Designing a nanobody against a PIN family toxin from Candidatus Kentron

The surface this nanobody covered in the models was a largely nonpolar patch, built from helices, a short strand and an adjoining loop, with charged and polar groups around its rim. It belonged to a putative PIN family toxin of a toxin-antitoxin system from an unclassified Candidatus Kentron. All structures and binding effects described here came from prediction, and none from a laboratory test.

Target sequence (possibly one domain of the protein): MRVFLDTNVLAAAFATRGLCSDLFEEVLKNHDPVLSIAILAELKRVLAKKFGIPDDRIGEILDLLGSSSYISVPGREPSYPITDSDDMSHLCAAENAGCAVFITGDKELQALDPIGAMRVLSPRGFWEMFELSRP

Starting nanobody: QVQLQESGGGLVQAGGSLRLSCAASGSTSSIETMGWYRQAPGKEREFVAGILKSGITFYADSVKGRFTISRDNDTVYLQMNSLKPEDTAVYYCAAGTGLDLTKPEDVDYWGQGTQVTVSS

Co-folded model of the target and the binder:
């Protein structure tokens, strides 16, 4: 299924070891990862400024994501009941791409679950849903 | 300073093809993303396609599957296939120092535009 990955999930996947890195590998292996160009731009800033990751390593991460993911573009002005305009853009891009799941660590966004047919889940929430459905 | 020069516009029948080119000159080392916008009469300028230095491409839904963007150093190309009358517009080359060219306010440099006219 198509799965949109928020910046905070991707940053945790590449800057730390744990659930988000395992979840990212699972999505690459068994699902269709979706990102927006705005997510890539935000991720670049976060990895450099918050985690101090060198530019050449960030470039490798972005290249991996770009070659392994569908890159969505928002089609219309966002209209979700949240305050952050960047988050609005990401949700719009995910819905426009027909994503079944939007994975985020942001509790404000999780509180919107569901948006139409799209689920908005924490990394743990997605992992638990997926584990329960495995044979 | 960066200058963008478009070429390749013209008149074409519906179902036909055109290939646009845009050459960037000047201080181009800081350009991360190049792409295309278009503006039809009476409408706002809209994003068409973009390509990063790394080769990652992204497209507006209205052109996906019909248009292909490519990049050779500081020259970007837009191959437009299966053209429709709705594709009639002035096509603008755009360049930015950031990744996200889908927001016009993040475009650092614009070309002068080249007319594409698709007749039925």
């Amino acid at each position: 299924m198509r799965v949109f990955l928020d910046t905070n999930v991707l940053a945790a996947a590449f800057a730390t070891r744990g659930l988000c890195s395992d979840l990212f590998e699972e999505v690459l292996k068994n699902h269709d990862p979706v990102l927006s160009i705005a997510i890539l731009a935000e991720l670049k800033r976060v990895l450099a400024k918050k985690f101090g990751i060198p530019d050449d390593r960030i470039g490798e991460i972005l290249d991996l994501l770009g070659s392994s993911s569908y890159i969505s573009v928002p089609g219309r002005e966002p209209s979700y009941p949240i305050t952050d305009s960047d988050d609005m853009s990401h949700l719009c891009a995910a819905e426009n791409a027909g994503c079944a799941v939007f994975i985020t660590g942001d509790k404000e966004l999780q509180a919107l679950d569901p948006i139409g047919a799209m689920r908005v889940l924490s990394p743990r929430g997605f992992w638990e849903m997926f584990e329960l459905s495995r044979p | 300073q960066v200058q963008l020069q478009e070429s390749g516009g013209g008149l074409v029948q519906a179902g036909g093809s055109l290939r646009l080119s845009c050459a960037a000159s000047g201080s181009t080392s800081s350009i991360e993303t190049m792409g295309w916008y278009r503006q039809a009469p009476g409408k706002e300028r809209e994003f068409v396609a973009g390509i990063l230095k790394s080769g990652i491409t992204f497209y507006a839904d209205s052109v996906k599957g019909r248009f292909t963007i490519s990049r050779d150093n500081d020259t970007v190309y837009l191959q437009m296939n299966s053209l429709k009358p709705e594709d009639t517009a002035v096509y603008y080359c755009a360049a930015g120092t950031g990744l996200d060219l889908t927001k016009p306010e993040d475009v650092d440099y614009w070309g002068q535009g080249t007319q594409v006219t698709v007749s039925s």

Numbering runs sequentially along each chain and follows no antibody scheme. All mutations were in the binder, and each candidate was compared with the baseline, meaning the best design up to that point.

1. Carrying Y59M+L99V+T102S, the binder formed a weaker predicted interaction than the baseline, here the starting design. In CDR3, Leu99 had rested on the target's Leu40 and Ala41, whereas the shorter valine met Ile37 and Ala41. Ser102 only grazed the target's Val73, which threonine had packed against, and Met59 in CDR2 stayed as peripheral as tyrosine. The binder's Lys103 also lost its salt bridge to the target's Asp86. Trimming the CDR3 side chains may have cost useful nonpolar packing.

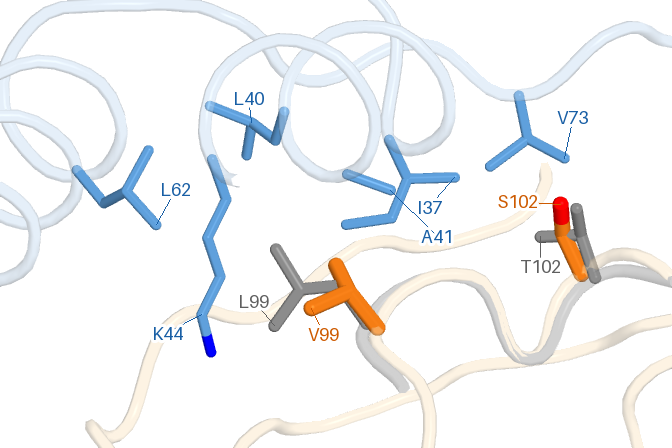
L99V and T102S beside the target's Ile37, Leu40, Ala41 and Val73, with old side chains gray, new ones orange and target residues blue. Here and below, any dashes link polar atoms that lie close in one sampled model; the text goes by what most predictions agree on, which may be fewer bonds.

2. I56L+F58V+D100A left the nanobody a much weaker binder in the prediction. No reliable complex emerged, so there were no new contacts to read. In the baseline, Ile56 had covered the target's Gly66, Phe58 had spanned Ile37, Ile71 and Val73, and Asp100 had lain against Ile37 and Ala38. Losing the broad ring at 58 was a plausible cause, though it was not tested alone here.

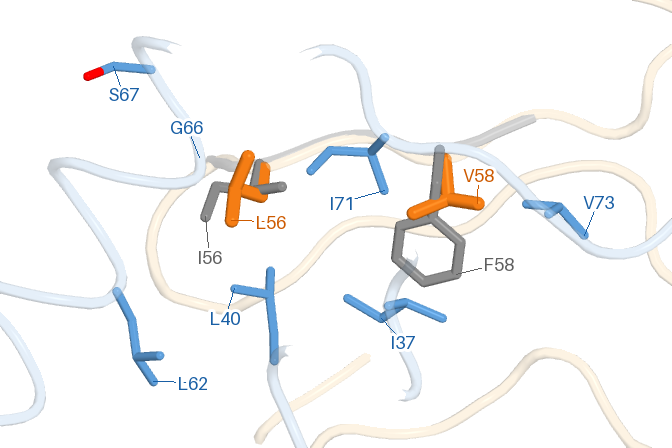
F58V and I56L laid onto the earlier design's pose, near the target's Ile37, Gly66, Ile71 and Val73.

3. S54Y+I56F+D100G appeared to impair modelled binding severely, and the binder's placement was again uncertain. Rings replaced Ser54, which had skimmed the target's Asp63, and Ile56, which had sat on Gly66. Glycine removed the side chain at 100. Crowding in CDR2 or a floppier CDR3 could have been responsible.

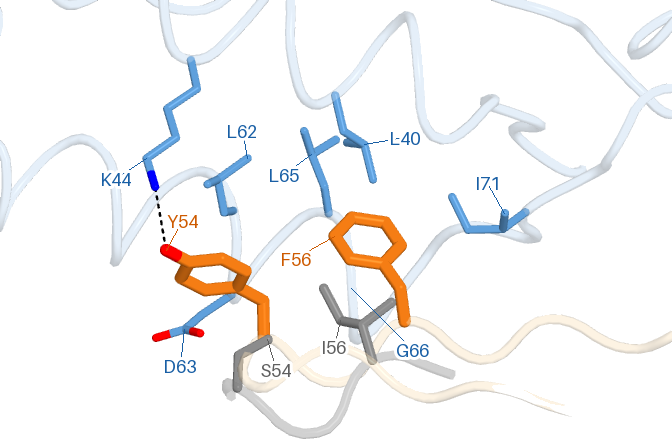
I56F and S54Y near the target's Leu62, Asp63 and Gly66.

4. Against the baseline, I56Q+T57V+Y59W lost heavily on predicted binding and gave no trustworthy pose. Thr57 and Tyr59 had only brushed the target's Ile71 and Val73, respectively, so Ile56 was the most engaged residue replaced. A long, polar glutamine may have fitted poorly over Gly66, but the other mutations could not be excluded.

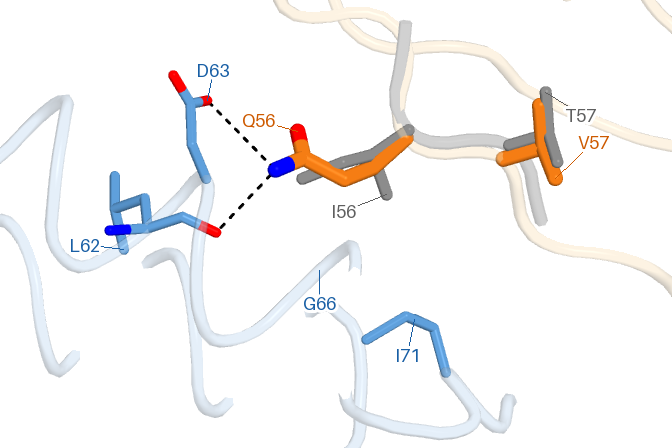
I56Q and T57V near the target's Gly66 and Ile71.

5. The change was I56T, and the computed hold on the target was tighter. Threonine kept isoleucine's contact with the target's Gly66 and added packing on Ile71, although the Lys103 salt bridge disappeared. Glycine leaves the helix backbone exposed, and a compact, partly polar side chain probably settled there more easily. This became the baseline.

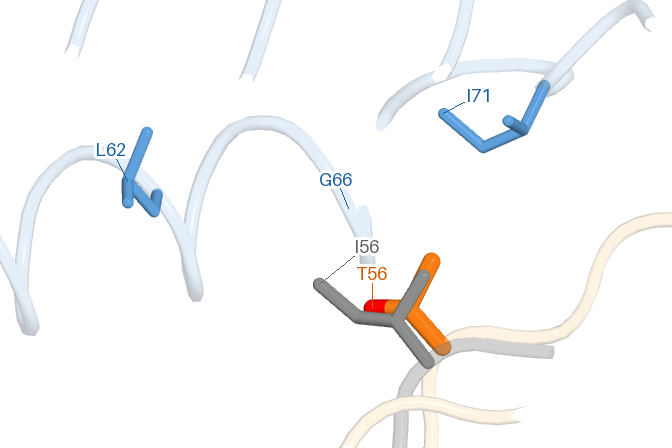
I56T with the target's Leu62, Gly66 and Ile71.

6. With L52F, the predicted interaction was far weaker than the baseline's. Leu52 in CDR2 had packed on the target's Ile37, and phenylalanine reached Leu40 as well. However, the binder's Thr102 came off Val73, suggesting that the ring gained its extra contact by disturbing the fit elsewhere.

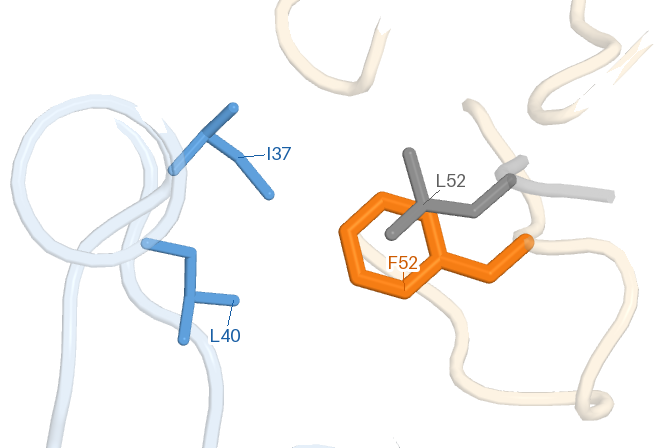
L52F beside the target's Ile37 and Leu40.

7. L99Y made for a weaker binder in the model. Tyrosine kept the contacts that leucine had in this baseline, with the target's Ile37, Leu40 and Ala41, and extended to Leu62. Meanwhile, the binder's framework residue Phe47 lost its packing on Val73. Here too, a larger side chain may have shifted the binder.

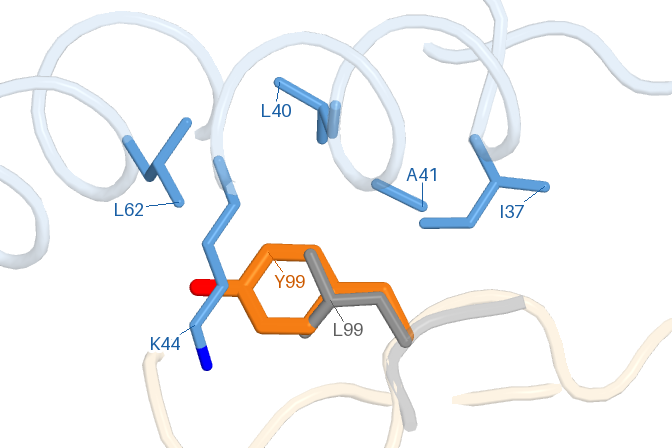
L99Y among the target's Ile37, Leu40, Ala41 and Leu62.

8. T56I+D100E appeared to impair predicted binding. Restoring isoleucine gave up the contact with the target's Ile71, and the binder's Leu52 slipped off Ile37. Glu100 touched Ile37, Ala38 and Ala41, where aspartate in this baseline had met only Ile37. Given candidate 5, the reversion alone might have explained the loss, leaving glutamate's effect unclear.

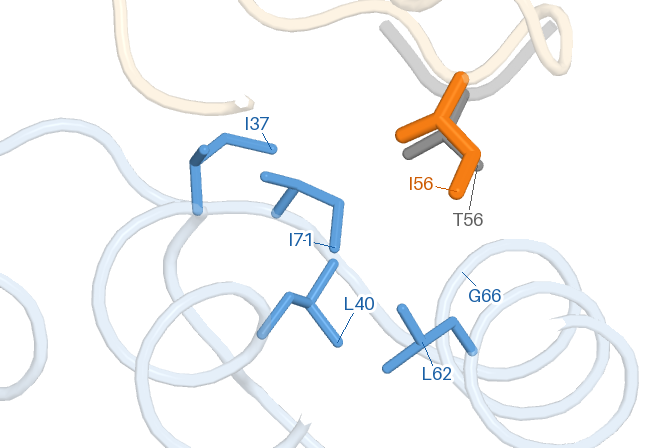
T56I near the target's Gly66 and Ile71.

9. Against the baseline, T57Y+F58Y likely won on computed binding. Tyr58 covered the target's Ile37, Ile71 and Val73 just as phenylalanine had, and Tyr57, like threonine, hardly reached Ile71. The binder's Phe47 and Leu52 lost packing, and its Lys64 came near the target's Arg2, a normally unfavorable pairing of positive charges. These contacts did not explain the gain. Both tyrosines were carried forward.

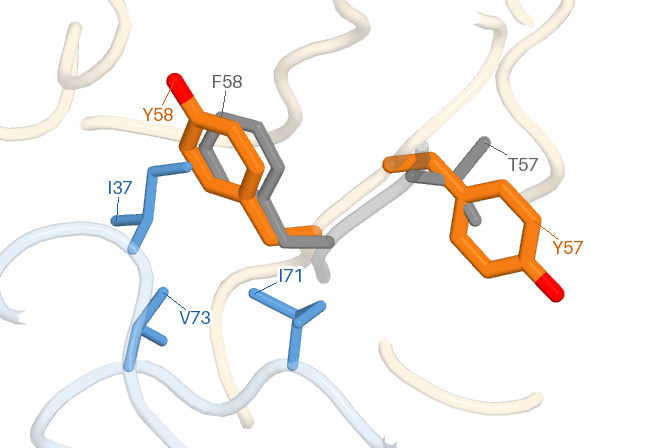
F58Y and T57Y by the target's Ile37, Ile71 and Val73.

10. Next came D100F, and the predicted hold was far looser. Aspartate had leaned on the target's Ile37, but with phenylalanine no dependable pose was found. A nonpolar neighbor evidently did not guarantee room for a ring, and the carboxylate may also have helped shape CDR3.

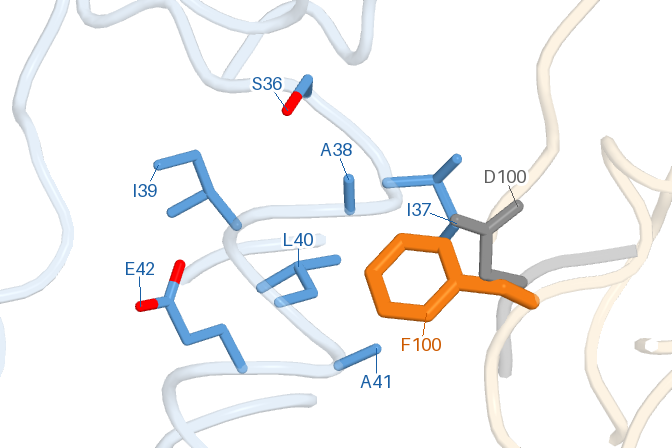
D100F laid onto the earlier design's pose, near the target's Ile37, Ala38 and Ala41.

11. Carrying Y58L, the binder had a much weaker predicted interaction than the baseline and no settled placement. This mutation isolated the ring that had bridged the target's Ile37, Ile71 and Val73. Leucine is also hydrophobic, so the patch probably needed the breadth and flatness of an aromatic side chain.

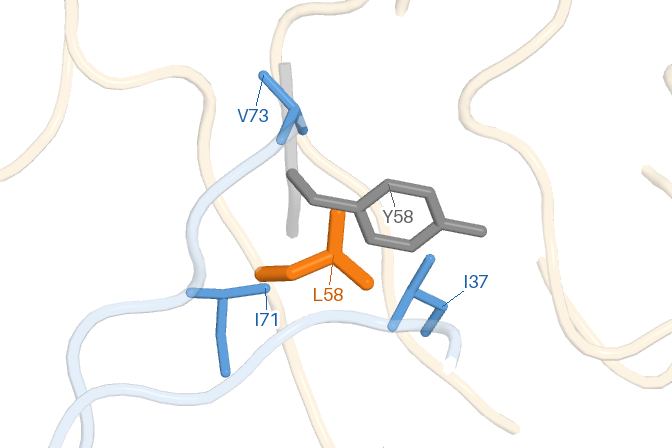
Y58L with the target's Ile37, Ile71 and Val73.

12. Y58L+Y59F also left a far weaker binder by prediction, without a credible complex. Tyr59 had been only marginally in touch with the target's Val73, and removing its hydroxyl did not make up for losing the ring at 58.

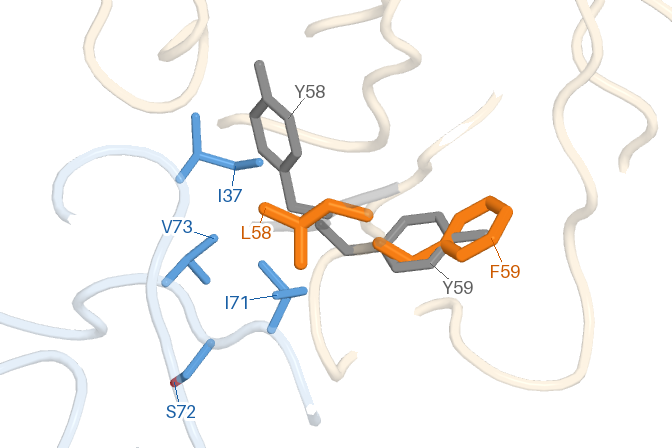
Y58L and Y59F near the target's Ile37, Ile71 and Val73.

13. Y57N+D100L appeared to impair modelled binding sharply. Asn57 remained at the fringe of the target's Ile71, while Leu100 spread beyond aspartate's Ile37 contact onto Ala38 and Ala41. The binder's Lys64 also moved away from Arg2. These seemingly favorable changes did not account for the drop, though it echoed the earlier loss with a hydrophobic residue at 100.

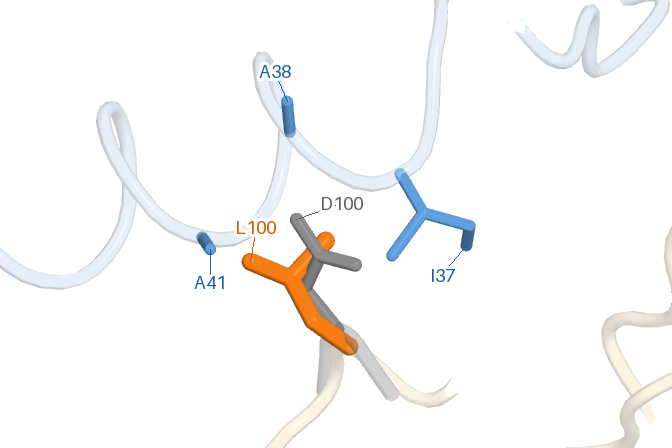
D100L against the target's Ile37, Ala38 and Ala41.

14. Against the baseline, S54Y+L99F lost by a wide margin on expected binding. Tyr54, like serine, scarcely met the target's Asp63. Phe99 added Lys44 and Leu62 to leucine's contacts, and the binder's Leu52 regained Ile37. As in candidate 7, a ring at 99 touched more without a better result, but Tyr54 may have shared the blame.

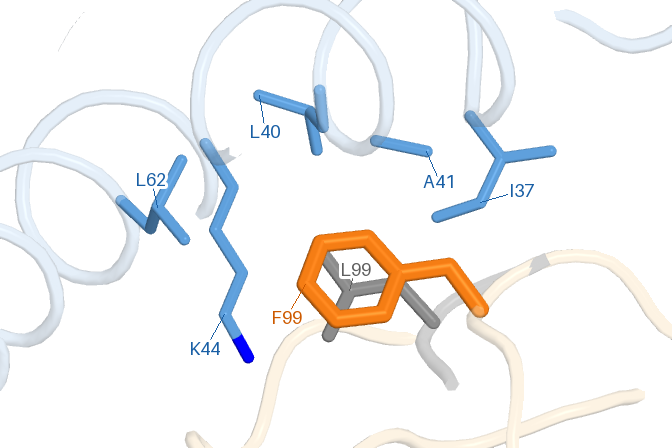
L99F among the target's Ile37, Leu40, Ala41, Lys44 and Leu62.

15. The change was E32D+Y57T+Y58F, and the modelled hold was looser. In CDR1, Asp32 formed a salt bridge with the target's Lys44, where glutamate had made no lasting contact. The reversions at 57 and 58 kept the same target neighbors, and the binder's Phe47 and Leu52 recovered their packing. The loss was consistent with the tyrosine pair being preferable, and an exposed salt bridge may have been too weak to compensate.

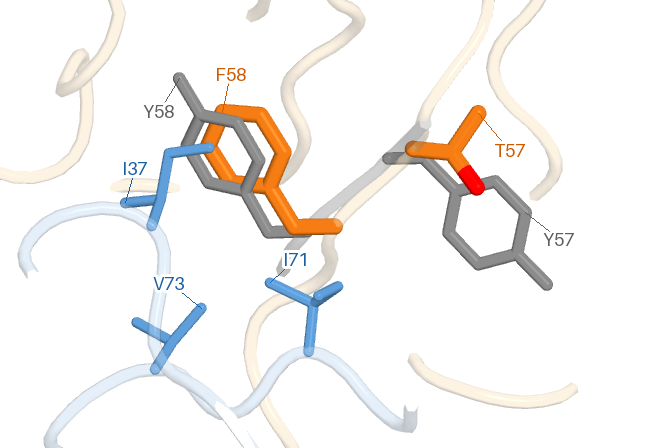
Y58F and Y57T by the target's Ile37, Ile71 and Val73.

16. Carrying T33S+Y59M+T102Y, the binder formed a stronger predicted interaction than the baseline. Thr102 had packed only on the target's Val73, whereas tyrosine also lay against Pro74 and hydrogen-bonded to the backbone of Gly75. Position 33 in CDR1 still had no steady contact, and Met59 only grazed Val73, as tyrosine had. Tyr102 was therefore the likeliest contributor, although it was never tested alone. All three mutations were kept.

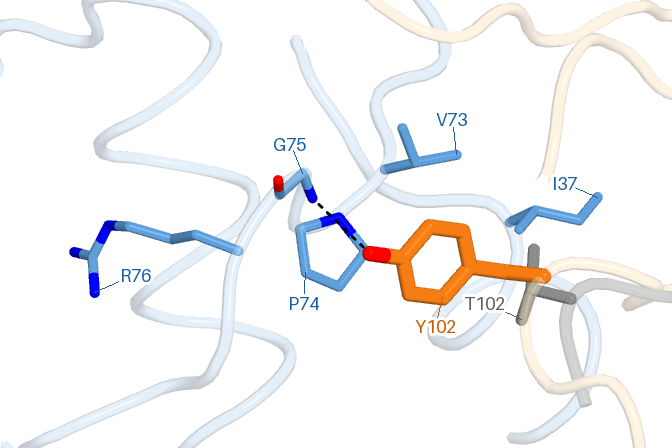
T102Y along the target's Val73, Pro74 and Gly75.

Candidate 16 was the best design overall, with a confidently modelled interface and far better predicted binding than the start. It carried T33S+I56T+T57Y+F58Y+Y59M+T102Y.

Final nanobody: QVQLQESGGGLVQAGGSLRLSCAASGSTSSIESMGWYRQAPGKEREFVAGILKSGTYYMADSVKGRFTISRDNDTVYLQMNSLKPEDTAVYYCAAGTGLDLYKPEDVDYWGQGTQVTVSS

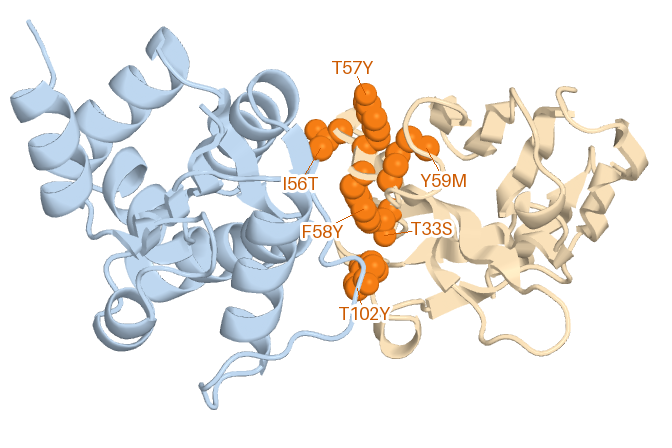
The whole final complex, with the target pale blue, the binder pale orange and side chains that differ from the start as orange spheres.

For this target, the predictions favored an aromatic residue at binder position 58, spanning the target's Ile37, Ile71 and Val73, and did best with tyrosines at both 57 and 58. They favored a compact threonine at 56 over Gly66, leucine at 99 on Leu40 and Ala41, and aspartate at 100 beside Ile37. Tyrosine at 102 seemed to suit the Val73 to Gly75 loop by offering both packing and a backbone hydrogen bond. The binder's framework residues Asp61 and Lys64 hydrogen-bonded to the target's Asn96 and Tyr70, respectively, but were never varied.

The predictions argued against an aliphatic residue at 58 and against rings at 52, 99 or 100. Extra contacts at those last three positions repeatedly accompanied weaker computed binding, so the target seemed to reward side chains sized to their sites more than added hydrophobic bulk.